Designing a minibinder for a streptococcal N-acetyltransferase domain

A tryptophan in a loop, just ahead of a beta strand, is the landmark of this site. The target is an N-acetyltransferase domain-containing protein from Streptococcus, possibly represented here by a single domain. Every structure and outcome below comes from a prediction model, and nothing has been measured.

Target sequence: MYGGAGLYKFDKLSDWMVYLDRLSKDKPVEEGWTATVFLCIRQSDKRMIGICNVRHHLNSLGLLNVSGHIGYSIRPDERKKGYAKVQLRLALLEAKKLGIDKVLVTCADWNIGSERTILANGGVYEDSRLDESTGNMMKRYWINVTERNSI

Starting binder, 69 residues: MSELKALSVTVEGPENPEDFYEEAKEKAKEVAKRFIKEEGIDEDEYEEMVEEIMASIMMIRSEFRSSRQ

In silico complex, binder last:
């Protein structure tokens, strides 16, 4: 259904979630985290077409090096229809409301579509860092939302 | 843009990891019921919405705690 975090290894989303829960329990307790989760609903037929989230703080190495402030996913059969660009724009508006002036957004170096989405929203490349859990090189971009007014 | 509407909820990581899975599940159920009611979404979407909200919560936790492998 959604990508990321080894999901492709599982036949059922529920099995993947149990795996993630087990993985998290095997690690030391860290400082807490806060995020805003968004469901994106298409108004014409009320279908859920995607989900995204804004992490309020980059207070772990995983967030700072790999995931950034914003994660998003589009339902597989709704991809390549321009929804990712709209989702990112909506998430940036929320980040601005949260007082996040510069938003970190990342993509795997092979993900040209995600990179185009980030650049279309004003992303400025900083560097690439290895995601040791997947082996992906993650391109890291900053978006300055204080200079982006509503359009 | 007018074709998509974003419905949001704020979530936090728990102090007790042993309870997190079930707490996330109950939070996802509450949110899905609210969204269905508020937006007039088909109740047949409920189970999928719960799964997707919960998956997002679990992924955020995993990403927060991960990348040491």
């Amino acid at each position: 259904m959604y990508g990321g975090a080894g999901l492709y290894k599982f036949d059922k989303l529920s099995d993947w979630m149990v795996y993630l829960d087990r993985l998290s329990k095997d690690k030391p307790v860290e400082e807490g985290w806060t995020a805003t989760v968004f469901l994106c609903i298409r108004q014409s037929d009320k279908r859920m077409i995607g989900i995204c989230n804004v992490r309020h703080h980059l207070n772990s190495l995983g967030l700072l090096n790999v995931s950034g402030h914003i994660g998003y996913s589009i339902r597989p059969d709704e991809r390549k229809k321009g929804y990712a660009k709209v989702q990112l724009r909506l998430a940036l508006l929320e980040a601005k409301k949260l007082g996040i002036d510069k938003v970190l957004v990342t993509c795997a170096d092979w993900n040209i579509g995600s990179e185009r989405t980030i650049l279309a929203n004003g992303g400025v490349y900083e560097d690439s860092r290895l995601d040791e859990s997947t082996g992906n090189m993650m391109k890291r971009y900053w978006i300055n939302v204080t200079e982006r007014n509503s359009i | 843009m007018s074709e998509l509407k974003a419905l949001s909820v704020t979530v936090e990581g728990p102090e007790n990891p042993e309870d997190f899975y079930e707490e996330a599940k109950e939070k996802a159920k509450e949110v899905a019921k609210r969204f269905i009611k508020e937006e007039g979404i088909d109740e047949d979407e409920y189970e999928e919405m719960v799964e997707e909200i919960m998956a997002s919560i679990m992924m955020i936790r995993s990403e927060f705690r991960s990348s040491r492998q």

The tryptophan is target W33. The binder pairs its one strand with the target strand running from T34 to R42 and sets two helices alongside, the second making most of the helical contacts. Each mutant is compared with the current lead, initially the starting binder. Edits always refer to the binder, and target residues are identified as such.

1. K5S, in the binder's strand, scores below the current lead. Serine keeps the backbone hydrogen bond to target I41 and the contact with target Q43, even adding a hydrogen bond to the latter. Farther away, binder E52 and A55 lose packing contacts. The local changes do not explain the decline, and lysine stays.

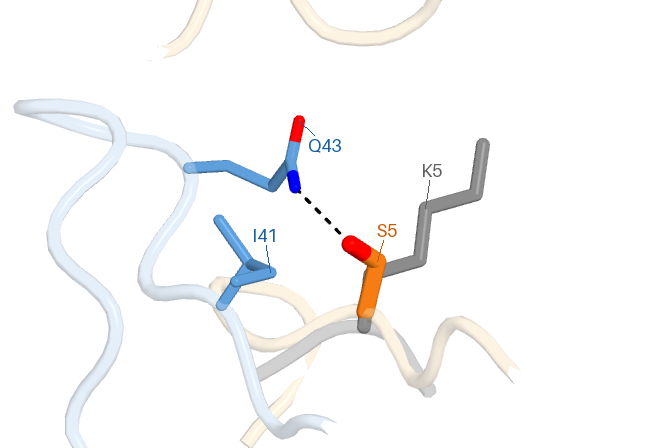
K5S beside target I41 and Q43, with the old side chain gray, the new one orange and target residues blue. These views use one predicted model apiece and draw its polar contacts as dashes; the description keeps to bonds found in a majority of the models.

2. E52A, in the second helix, is predicted to improve binding. Glutamate lies against target M1 and M48, whereas alanine touches target M48 and I51. Binder E45 also gains a hydrogen bond to the backbone of target M48. A small nonpolar group probably suits these hydrophobic neighbors better than a carboxylate. This mutant becomes the current lead.

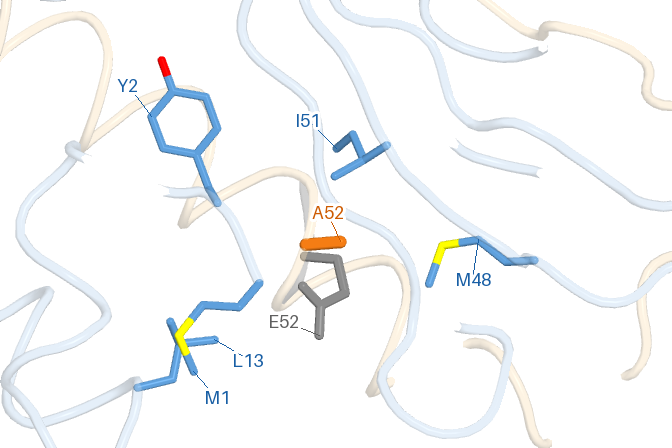
E52A among target M1, Y2, L13, M48 and I51.

3. With E45Q, also in the second helix, predicted affinity increases. The salt bridge to target R75 disappears, but glutamine keeps the hydrogen bond to the target M48 backbone, adds one to the target K46 backbone and rests against target R47. An amide can donate as well as accept hydrogen bonds, which may matter more here than charge. The edit is carried forward.

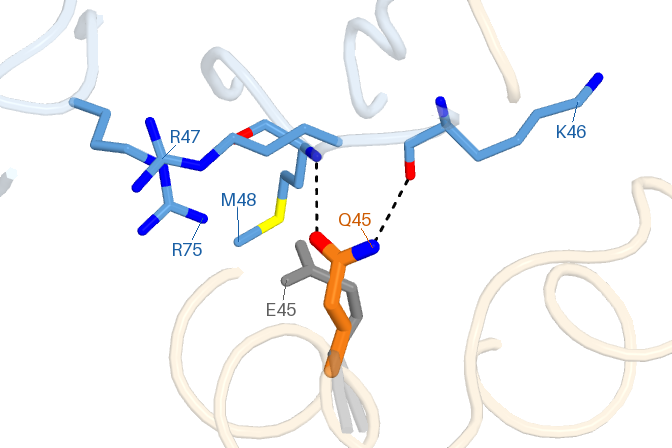
E45Q with target K46, R47, M48 and R75.

4. E48D, about a helical turn further on, leaves predicted affinity essentially unchanged. The shorter aspartate preserves the salt bridge to target R75 but no longer lies against target M48. That packing seems dispensable, and the current lead keeps E48.

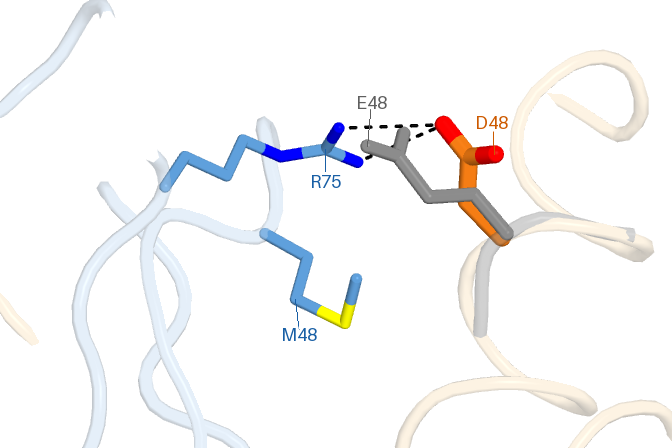
E48D near target M48 and R75.

5. E12D in the strand and F20A in the first helix together score level with the current lead. Aspartate hydrogen-bonds to target T34, which glutamate simply rests against. Alanine gives up the phenyl ring's contact with target W33, while binder I57 gains one. The edits could be individually neutral or could offset each other. Neither is kept.

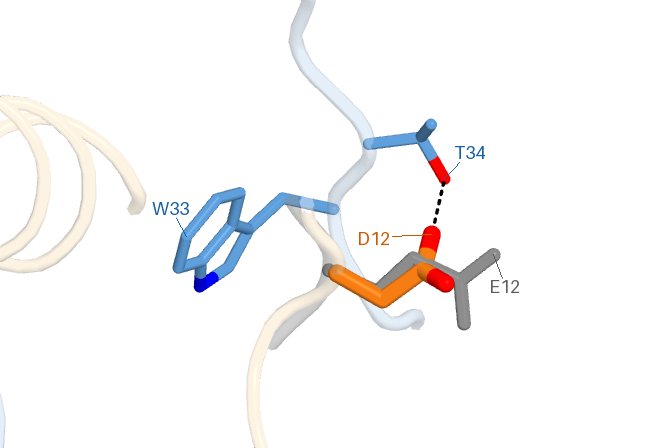
E12D beside target W33 and T34.

6. Y21F, in the first helix, makes no clear difference to predicted binding. Either ring sits against target M17, V18 and D21, so the tyrosine hydroxyl appears to add little. The current lead stands.

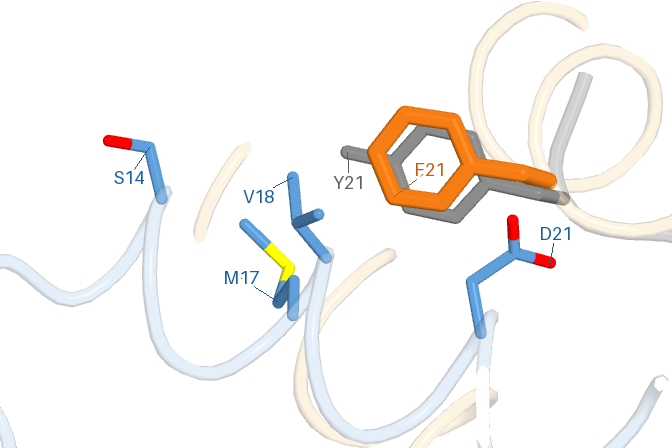
Y21F facing target S14, M17, V18 and D21.

7. Combining K5I in the strand with F35T in the first helix is predicted to impair binding. Position 5 loses its backbone hydrogen bond to target I41 and its contact with target Q43, and position 35 no longer presses on target L39. Both new residues only graze target L39 and I41. Disturbed strand pairing and lost hydrophobic bulk are each plausible causes, but they cannot be separated here. Both edits are dropped.

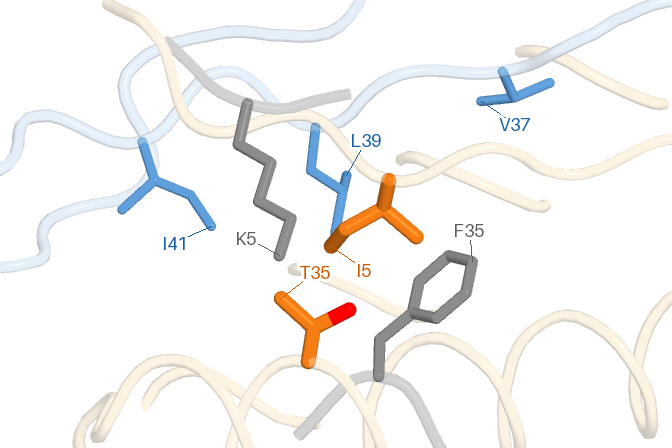
K5I and F35T near target V37, L39 and I41, with the old binder laid onto the new pose.

8. The pair S2D and I60L scores above the current lead. In the opening loop, serine only brushes target Q43, while aspartate lies against target R42 and hydrogen-bonds to target S44. In the second helix, leucine retains isoleucine's contacts with target W33, A35 and N53 and also reaches target R55. An acid beside an arginine and a better-fitting hydrophobic shape could each help, so neither gets sole credit. Both enter the current lead.

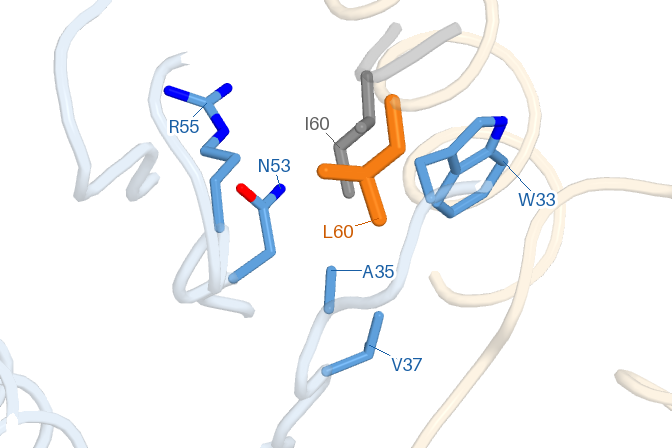
I60L among target W33, A35, V37, N53 and R55.

9. Predicted affinity decreases with V11W, in the strand. Valine nestles against target W33, A35 and V37. Tryptophan keeps the backbone hydrogen bond to target A35 but loses all of that packing, and binder S56 parts from target V37. The indole is probably too large for the space, so valine remains.

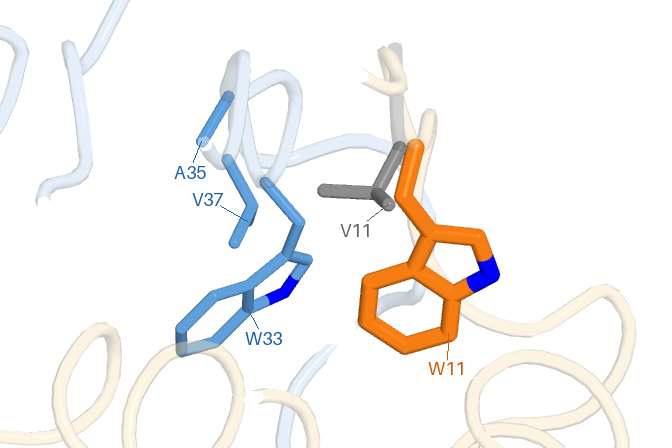
V11W with target W33, A35 and V37.

10. S8G, midway along the strand, scores about the same as the current lead. Serine rests on target F38, which glycine hardly reaches, and some distant contacts with target E30 also lapse. These interactions apparently carry little weight. The edit is not adopted.

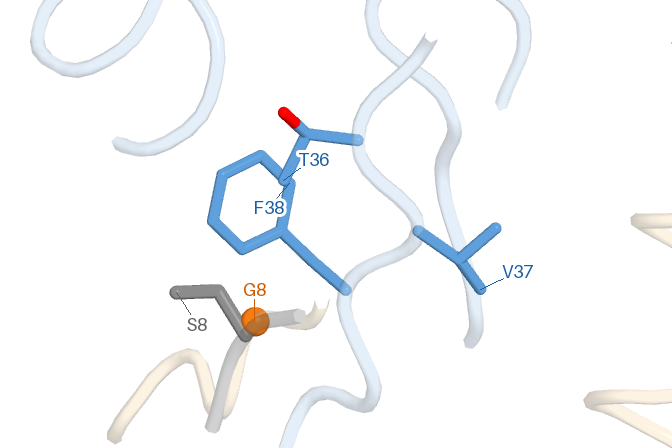
S8G opposite target T36, V37 and F38.

11. G13L, in the loop just after the strand, scores below the current lead. Leucine maintains the backbone hydrogen bond to target W33 and adds side-chain contact with it, but binder V11 loses its packing against target W33, A35 and V37. A side chain here may unsettle the end of the strand. Glycine is retained.

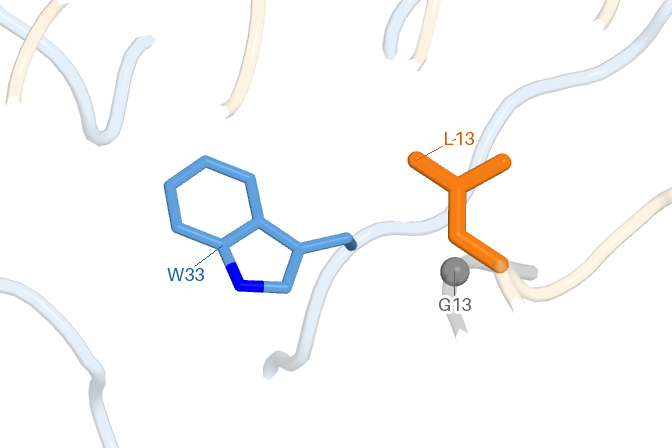
G13L at target W33, with the old binder laid onto the new pose.

12. For L4I, early in the strand, predicted affinity holds steady. Isoleucine occupies leucine's place among target R42, I49, Y83 and V86 and additionally touches target C40 and I41. This largely hydrophobic patch seems to accept either isomer, and the current lead keeps leucine.

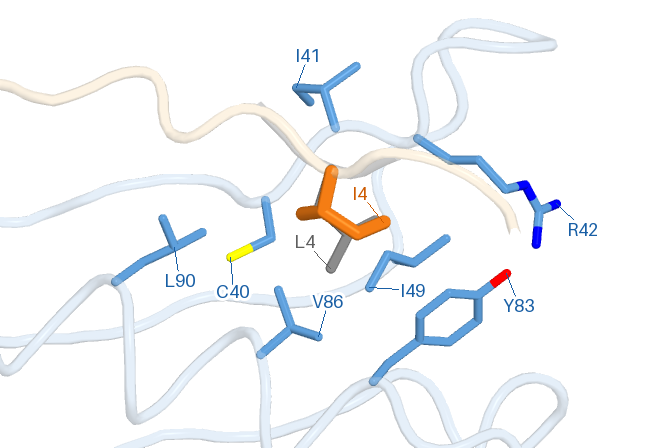
L4I among target C40, I41, R42, I49, Y83, V86 and L90.

13. I41Q, in the loop between the helices, is predicted to impair binding. Like isoleucine, glutamine touches the target's own I41. It adds a hydrogen bond to the target K46 backbone, but binder E39 loses its hydrogen bond to that residue. Exchanging one bond for another probably fails to repay placing a polar group against a hydrophobic partner. The edit is discarded.

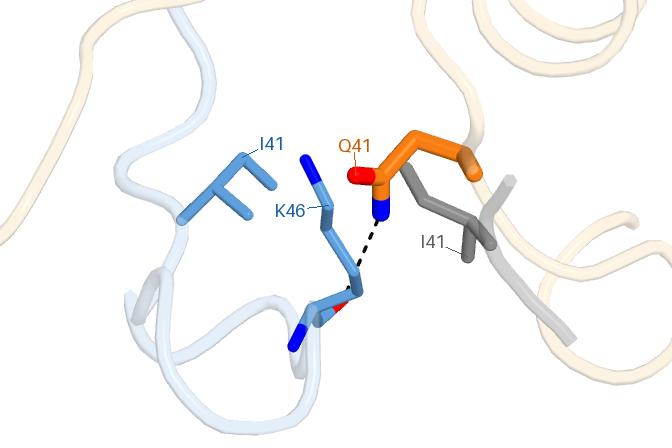
I41Q beside target I41 and K46.

14. With G13P, predicted affinity decreases. Proline rests on target W33, but the backbone hydrogen bond is gone, consistent with proline's lack of an amide hydrogen. Since leucine keeps that bond and also scores lower, the shared problem may be the loss of glycine's small size or backbone freedom. The current lead is unchanged.

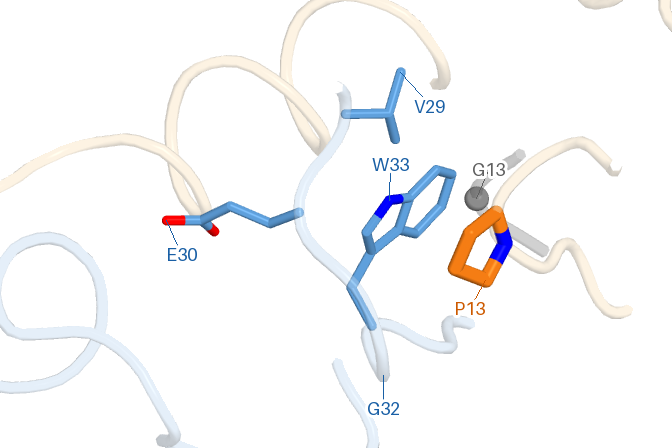
G13P near target V29, E30, G32 and W33.

15. S66D, in the binder's tail, has no appreciable effect on predicted binding. Serine's backbone hydrogen bond to target G62 is lost, aspartate only skims target V29, and binder R65 parts from target E30. The tail appears able to rearrange at little cost. Serine stays.

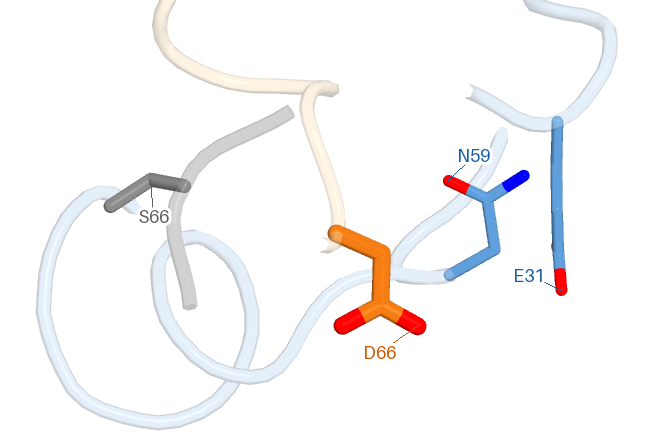
S66D with target E31 and N59, the old binder laid onto the new pose.

16. R68K, further along the tail, scores on a par with the current lead. Neither basic side chain holds a lasting contact with the target, which probably explains the indifference. The edit is not carried forward.

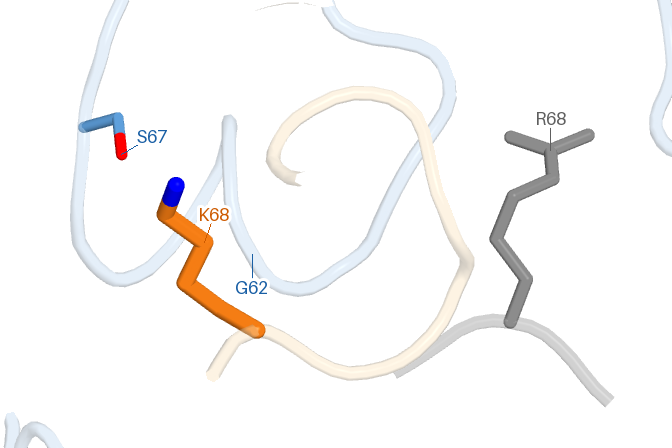
R68K with target G62 and S67, the old binder laid onto the new pose.

17. Predicted affinity hardly moves with R65N, at the end of the second helix. Arginine forms a salt bridge with target E30 and a hydrogen bond to the target S24 backbone. Asparagine instead bonds to the backbone of target K27 and V29 and touches target D26 and P28. This loop seems to offer comparable alternatives to a polar side chain, and R65 remains.

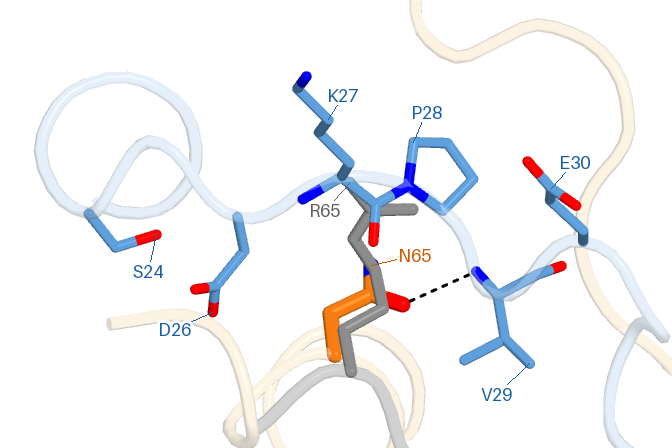
R65N along target S24, D26, K27, P28, V29 and E30.

18. G13M together with I53V, in the second helix, scores far below the current lead. Methionine keeps the backbone hydrogen bond to target W33 and lies against target V29 and W33, while valine still touches target L39 as isoleucine does. Several contacts with target E30 vanish, though similar losses are tolerated in other mutants. The earlier results at position 13 cast suspicion on methionine, but I53V may contribute, and the contacts do not explain the size of the drop. Neither edit is kept.

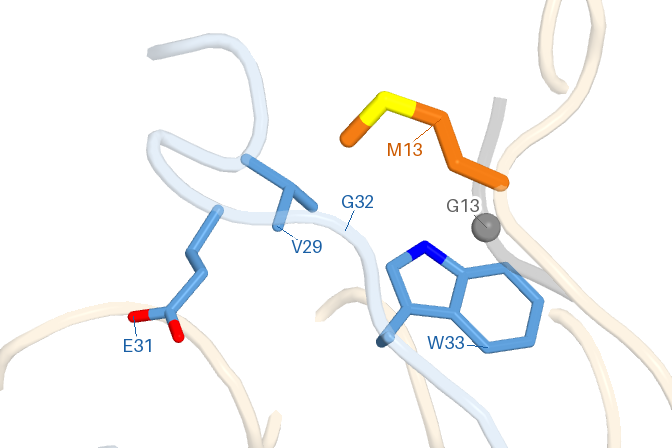
G13M near target V29, E31, G32 and W33.

The best design overall is mutant 8, carrying S2D, E45Q, E52A and I60L. It scores far above the starting binder, and its interface is predicted with confidence.

Final sequence: MDELKALSVTVEGPENPEDFYEEAKEKAKEVAKRFIKEEGIDEDQYEEMVEAIMASIMMLRSEFRSSRQ

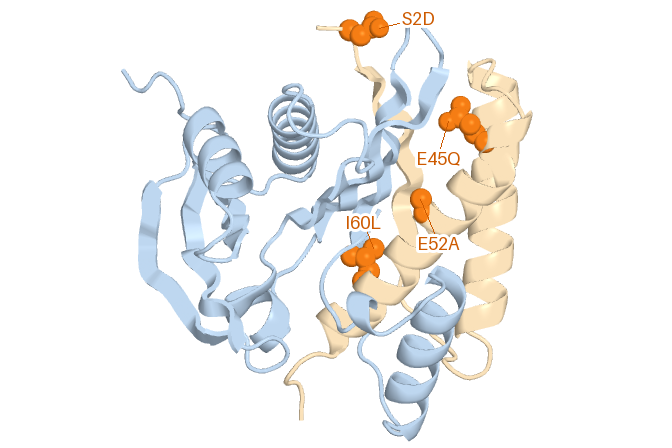
The final complex, with the target pale blue, the binder pale orange and side chains that differ from the start as orange spheres.

The predictions favor a binder that pairs its strand with the target from W33 to Q43 and fills the adjoining surface with well-sized hydrophobic groups. In the strand, that means leucine or isoleucine at position 4, lysine over serine at 5, and compact valine at 11, with glycine following at 13. Beyond the strand, they favor isoleucine at 41, neutral glutamine at 45 to bond with the target backbone, and small, nonpolar alanine at 52. Either acid serves at 48, opposite target R75. Aspartate at 2 and leucine at 60 are supported as a pair. Positions 8, 21, 65, 66 and 68 tolerate the replacements tried.

The changes to avoid, on these predictions, are bulk at 11, a side chain at 13, a polar residue at 41, and the combination of K5I with F35T. An added hydrogen bond or contact is worth seeking chiefly when the packing around it survives.